Student: The target is a SnoaL-like domain-containing protein from Actinomycetes: MADWHWELFQDDLLDGLPVTARAETERLANEIAVRESMVFLEGAAYTGPGPGVRTESRGLLMLTFLTDVRGERIVVVQVSWFG

The starting binder is a nanobody, numbered sequentially along its chain: QVQLVESGGGLVQPGGSLRLSCVASGFTSSPGIRIYTGWFRQAPGKEREGLSRINSGPDGRTSYSDSVKGRFTISRDNAKNTVYLQMNSLKPEDTAVYYCARLDLGVDGTDINLYWGQGTQVTVSS

Tutor: Every structure here, and every gain, loss or tie, is a computational estimate rather than a measurement.

Student: What does mutating the binder's Leu114 to Ser do to the strength of the complex?

Tutor: It is predicted to weaken it greatly. Leu114, in the CDR3 loop, rests against the target's helical Val34, and with serine there is no reliable placement of the binder. A small polar side chain probably cannot replace that hydrophobic contact. The starting design remains the parent, the best so far, on which the next design is built.

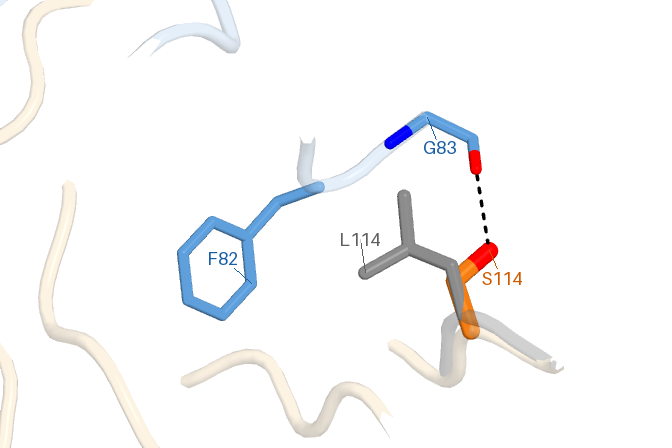
Leu114 to Ser, with the old binder laid onto the new pose, showing the old side chain in gray, the new one in orange and target Phe82 and Gly83 in blue. These views use one predicted model apiece and draw its polar contacts as dashes; the text follows the consensus of the predictions, so the two can differ.

Student: What is the expected binding outcome of Asn55 to Arg?

Tutor: Probably much improved binding. This CDR2 position touches target Leu41 both before and after, while binder Leu114 gains contacts with target Glu31 and Arg35. The binder may settle more closely against the helix, though the contacts at position 55 itself do not explain so large a gain. Arg55 is carried forward.

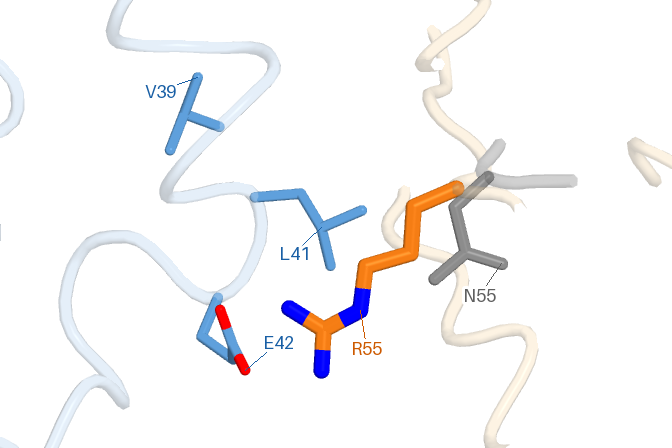
Asn55 to Arg, with target Val39, Leu41 and Glu42.

Student: Is Tyr36 to Gln, together with Arg53 to Asp, favourable or unfavourable for binding?

Tutor: Strongly unfavourable, by prediction. In the parent, Tyr36 of CDR1 lies against target Met38 and Val39. Arg53 of CDR2 forms a salt bridge with target Asp3, hydrogen bonds to Ser37 and leans on Met38 and Leu41. The mutant has no dependable binding arrangement. Aspartate would put a negative charge near Asp3 and glutamine removes an aromatic surface, so either could be responsible. Neither is kept.

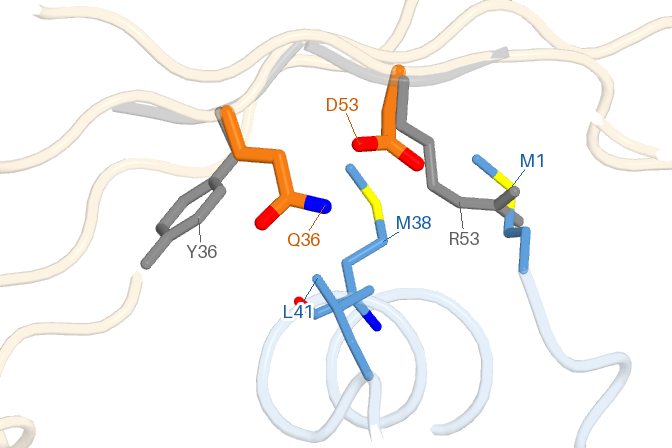
Arg53 to Asp and Tyr36 to Gln, with the old binder overlaid on the new pose and target Met1, Met38 and Leu41 drawn.

Student: Tag the design with Arg102 to Lys, Leu103 to Tyr and Leu114 to Phe: better, worse or tie?

Tutor: Predicted far worse. All three lie in CDR3. Arg102 only grazes target Met38, but Leu103 fits against target Arg35 and Met38, and Leu114 against Glu31, Val34 and Arg35. No convincing complex emerges after the change. The aromatic rings may be too bulky where the leucines fit, although no single mutation can be blamed. The parent stays.

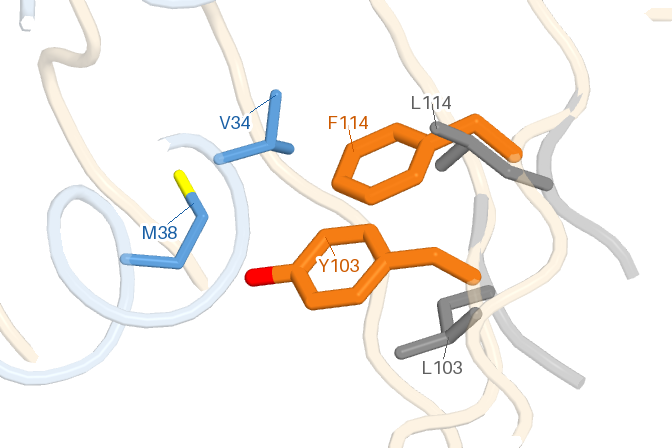
Leu114 to Phe and Leu103 to Tyr, with the old binder overlaid on the new pose and target Val34 and Met38 drawn.

Student: What would you expect Arg61 to Leu and Leu105 to Ile to do to the strength of binding, if anything?

Tutor: I would expect them to strengthen it. Position 61, in CDR2, trades a salt bridge with target Glu42 for packing against Leu41 and Glu42. Position 105, in CDR3, just brushes target Val39 with either side chain. Leucine against leucine is a reasonable hydrophobic match, and isoleucine's different branching could adjust the loop, but this design cannot separate the two. Both join the parent.

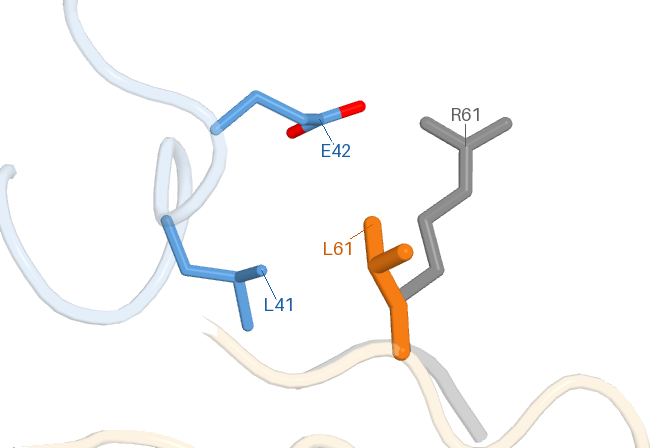
Arg61 to Leu, with target Leu41 and Glu42.

Student: What do Ile35 to Thr, Gly106 to Ser and Ile112 to Trp do to the strength of the complex?

Tutor: They are predicted to strengthen it. In CDR3, Ile112 reaches only target Arg35, whereas Trp112 spreads across Leu28, Glu31, Ile32, Arg35 and Glu56 and hydrogen bonds to Glu56. Tryptophan's broad ring and NH donor suit such a partly greasy, partly charged patch. Binder positions 35 in CDR1 and 106 in CDR3 make no lasting target contact before or after, so Trp112 is the likeliest contributor, though it is not isolated.

Elsewhere, binder Tyr36 gains target Leu41 and binder Ile105 gains target Arg35, while the binder's Arg55, Leu61 and Ala101 draw back from target Leu41, Glu42 and Met38, respectively. All three mutations are carried forward.

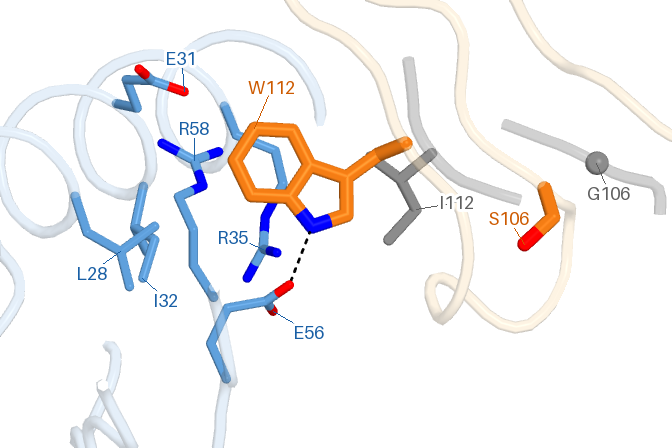
Ile112 to Trp and Gly106 to Ser, with target Leu28, Glu31, Ile32, Arg35, Glu56 and Arg58.

Student: What binding outcome is expected for Ile105 to Lys?

Tutor: Probably much diminished binding. Isoleucine sits against target Arg35, while lysine lies against Val39 instead. Binder Trp112 also loses its contact with target Glu31 and its hydrogen bond to Glu56, even as binder Leu61 and Ala101 recover their earlier contacts. A positive charge near Arg35 may be repelled and unsettle CDR3. Ile105 stays.

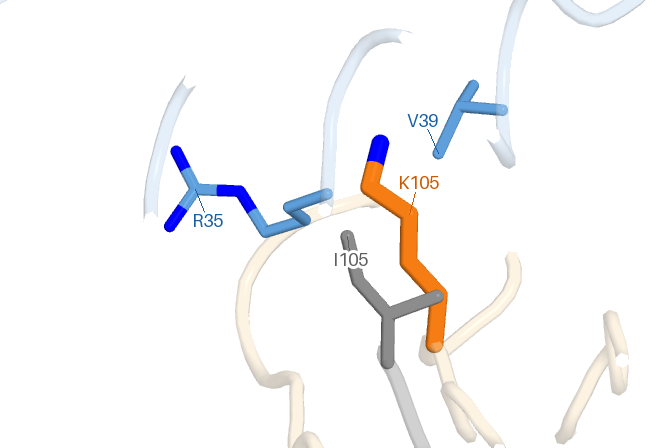
Ile105 to Lys, with target Arg35 and Val39.

Student: Is the combination of Tyr36 to Phe, Thr37 to Tyr and Leu61 to Phe favourable or unfavourable?

Tutor: Neither; it looks neutral in the prediction. Phe36 keeps target Met38 and Val39 but lets go of Leu41, and its CDR1 neighbour at 37 still only skims Met38. Phe61 touches target Glu42 as well as Leu41. Binder Ile105 gains target Val39, and binder Leu114 loses target Glu31. These small exchanges may balance out, and they suggest that the hydroxyl of Tyr36 is dispensable. The parent is unchanged.

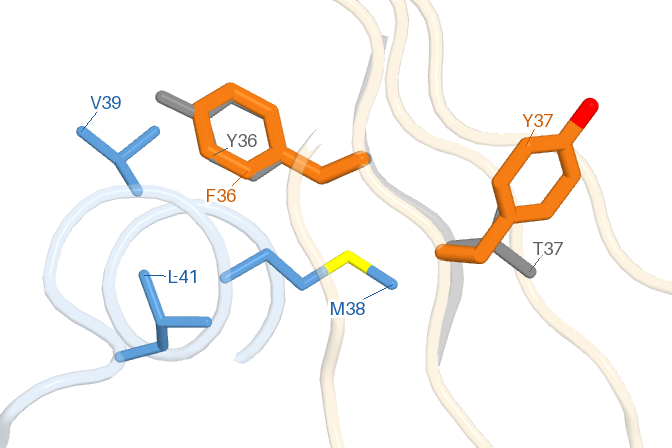
Tyr36 to Phe and Thr37 to Tyr, with target Met38, Val39 and Leu41.

Student: Better, worse or tie for Tyr36 to Leu, Arg53 to Asn and Leu103 to Met?

Tutor: Far worse, as modelled. The original residues together surround target Met38, and without them the binder's position becomes uncertain. Asparagine is uncharged and much shorter than arginine, so it cannot form the salt bridge to target Asp3 and may not reach Ser37. The other two replacements stay hydrophobic but change shape, and their share of the loss is unknown. None is kept.

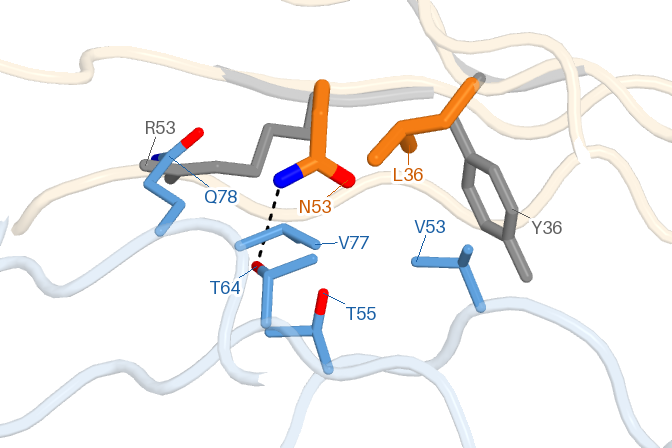
Arg53 to Asn and Tyr36 to Leu, with the old binder overlaid on the new pose and target Val53, Thr55, Thr64, Val77 and Gln78 drawn.

Student: How would you expect Arg55 to Asn, Leu61 to Arg and Trp112 to Ile to affect binding, if at all?

Tutor: I would expect them to weaken it a great deal. Each restores a starting residue. Arg61 recovers its salt bridge with target Glu42, but Asn55 lacks even arginine's faint touch on Leu41, and Ile112 retains only Arg35 from tryptophan's broad patch on the target. Binder Tyr36 and Ile105 also lose target Leu41 and Arg35, respectively. The shrunken contact at 112 is a plausible cause, and losing Arg55 may add to it. The parent stays.

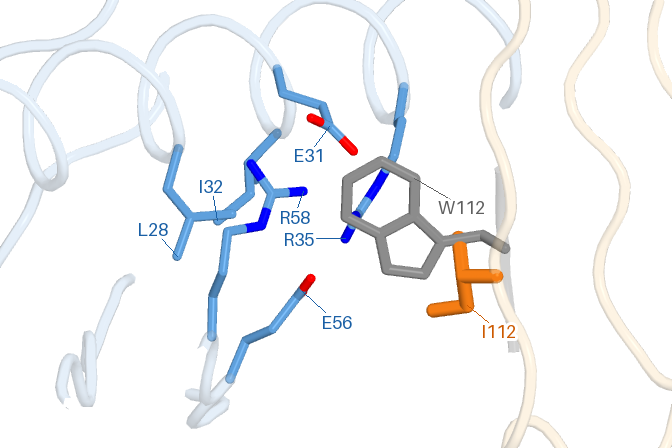
Trp112 to Ile, with target Leu28, Glu31, Ile32, Arg35, Glu56 and Arg58.

Student: What does Leu103 to Ser alone do to the strength of the complex?

Tutor: It weakens the modelled complex sharply. Leucine nestles against target Arg35 and Met38, which serine scarcely reaches. The binder shifts, its framework Phe40 loses target Val34 and Met38, and its Tyr36 loses Leu41. This single mutation suggests that leucine's nonpolar shape helps seat the surrounding interface too. Leu103 is retained.

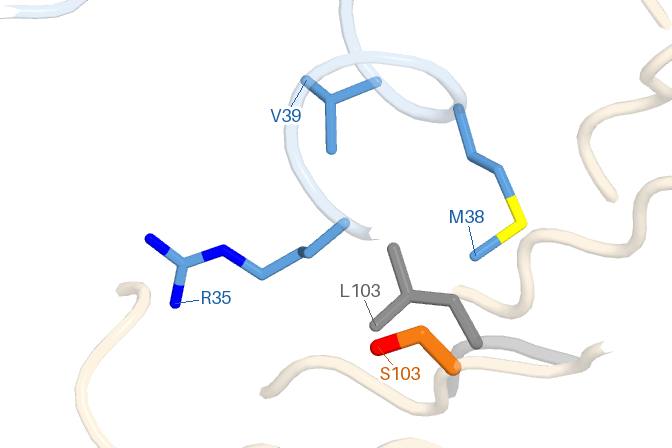
Leu103 to Ser, with target Arg35, Met38 and Val39.

Student: What is the expected outcome of Tyr36 to Arg with Leu103 to Thr?

Tutor: Much diminished binding is predicted. Arg36 still touches target Met38 and Val39 and adds hydrogen bonds to their backbone, but loses Leu41. Thr103 keeps target Met38 and loses Arg35. Binder Ile105 also leaves Arg35, and binder Trp112 leaves target Glu31. The new hydrogen bonds, including one from binder Asp66 to the backbone of target Met1, apparently do not repay the lost packing. Neither mutation is kept.

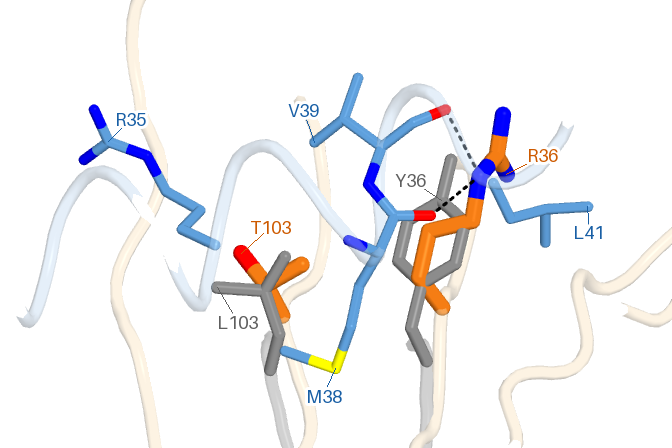
Tyr36 to Arg and Leu103 to Thr, with target Arg35, Met38, Val39 and Leu41.

Student: Is Arg53 to Ile with Leu103 to Asp favourable or unfavourable for binding?

Tutor: It is computed to be very unfavourable. The binder finds no well-defined place on the target. Isoleucine cannot reproduce arginine's polar bonds to target Asp3 and Ser37. Aspartate might seem a partner for target Arg35, but it would also bring a charge against hydrophobic Met38, where leucine fits. Either change could account for the loss, and the parent stands.

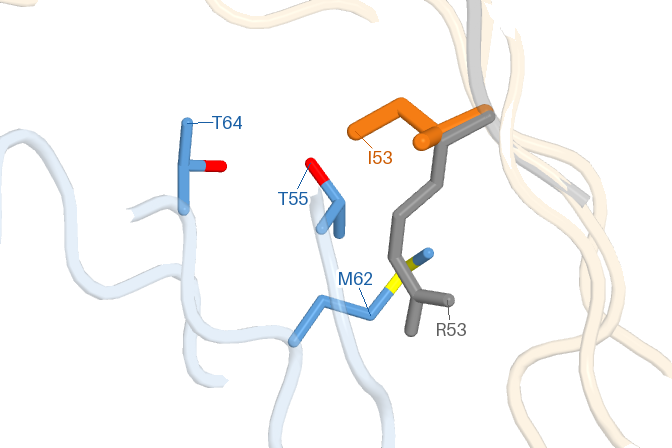
Arg53 to Ile, with the old binder overlaid on the new pose and target Thr55, Met62 and Thr64 drawn.

Student: How would you tag Arg55 to Lys with Arg102 to Pro: better, worse or tie?

Tutor: Far worse, in the prediction. The parent's Arg55 hardly meets target Leu41, and its Arg102 has no consistent target contact. The mutant docks differently, with Lys55 making no lasting contact and Pro102 grazing target Arg35. Those direct contacts explain little. Proline restricts the backbone and could reshape CDR3 next to Leu103, but an effect of the lysine cannot be excluded. Both are dropped.

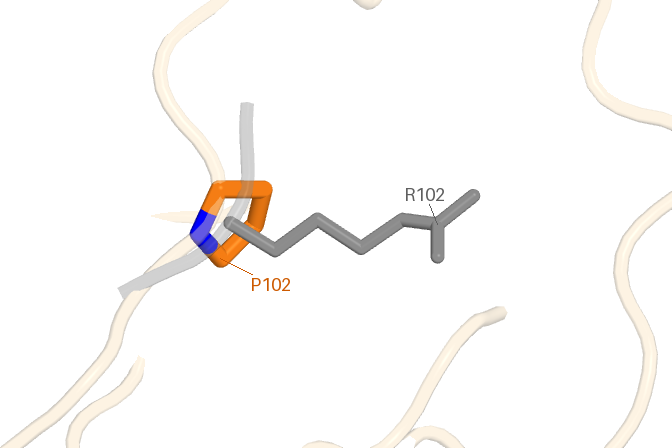
Arg102 to Pro, with the old binder overlaid on the new pose and no target residue close enough to be drawn.

Student: What, if anything, would you expect from Arg55 to Tyr, Ile105 to Gln and Trp112 to Tyr?

Tutor: Weaker predicted binding. Tyr55, like arginine, only brushes target Leu41. Gln105 gives up target Arg35 for a glancing touch on Val39, and Tyr112 holds only Arg35, without the hydrogen bond to Glu56. Binder Leu114 loses target Glu31 too. A smaller aromatic ring seems unable to span tryptophan's patch, though the other mutations may share the cost. The parent stays.

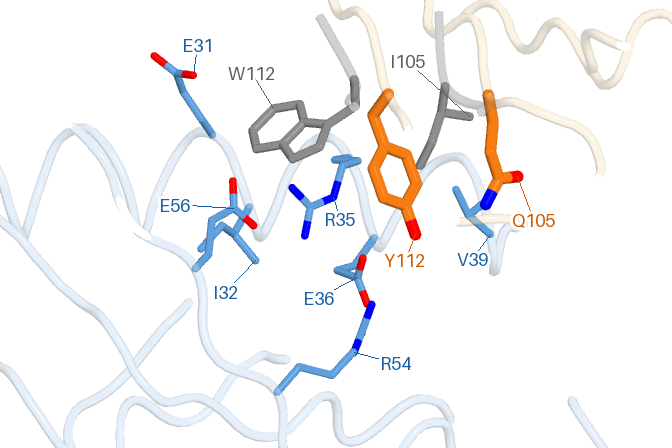
Trp112 to Tyr and Ile105 to Gln, with target Glu31, Ile32, Arg35, Glu36, Val39, Arg54 and Glu56.

Student: What does Leu61 to Arg alone do to the strength of the complex?

Tutor: Nothing notable is predicted. Arginine keeps the contact with target Leu41 and restores the salt bridge to Glu42, whose benefit may be offset by the cost of taking charges out of water. This suggests that the earlier triple reversal suffers mainly through binder position 55, 112 or both. It also cautions against crediting Leu61 for the gain it shares with Ile105. The parent keeps Leu61.

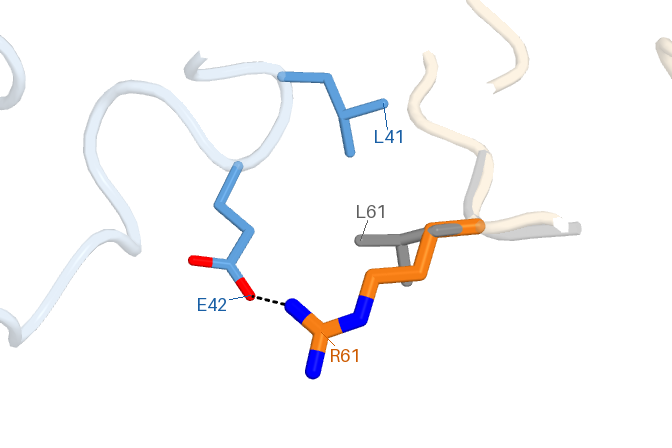
Leu61 to Arg, with target Leu41 and Glu42.

Student: Which design is best overall?

Tutor: The one carrying Ile35 to Thr, Asn55 to Arg, Arg61 to Leu, Leu105 to Ile, Gly106 to Ser and Ile112 to Trp. It is predicted to bind far better than the start, with a confidently modelled interface.

Its sequence is: QVQLVESGGGLVQPGGSLRLSCVASGFTSSPGIRTYTGWFRQAPGKEREGLSRIRSGPDGLTSYSDSVKGRFTISRDNAKNTVYLQMNSLKPEDTAVYYCARLDISVDGTDWNLYWGQGTQVTVSS

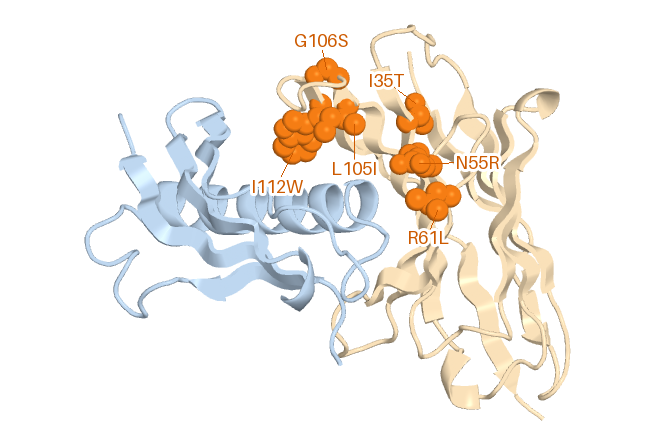
The whole final complex, with the target pale blue, the binder pale orange and the side chains that differ from the start as orange spheres.

Student: What does this target want from a binder?

Tutor: The predictions favour hydrophobic cover for the target's helical Val34, Met38 and Val39 and the adjoining Leu41. On the binder, that means an aromatic ring at 36 and leucines at 103 and 114, supported by framework Phe40 and Trp116. They also favour Arg53 for its bonds to target Asp3 and Ser37, Ile105 beside target Arg35, and Trp112 reaching from the target's helix to its strand residue Glu56. Binder Arg55 is preferred to asparagine despite little direct contact, while position 61 accepts leucine or arginine.

The clearest things to avoid are serine at binder position 103 or 114 and lysine at 105, each costly by itself. On evidence from combined mutations only, the predictions also disfavour replacing Arg53, removing the ring at 36, shrinking Trp112 or putting proline at 102.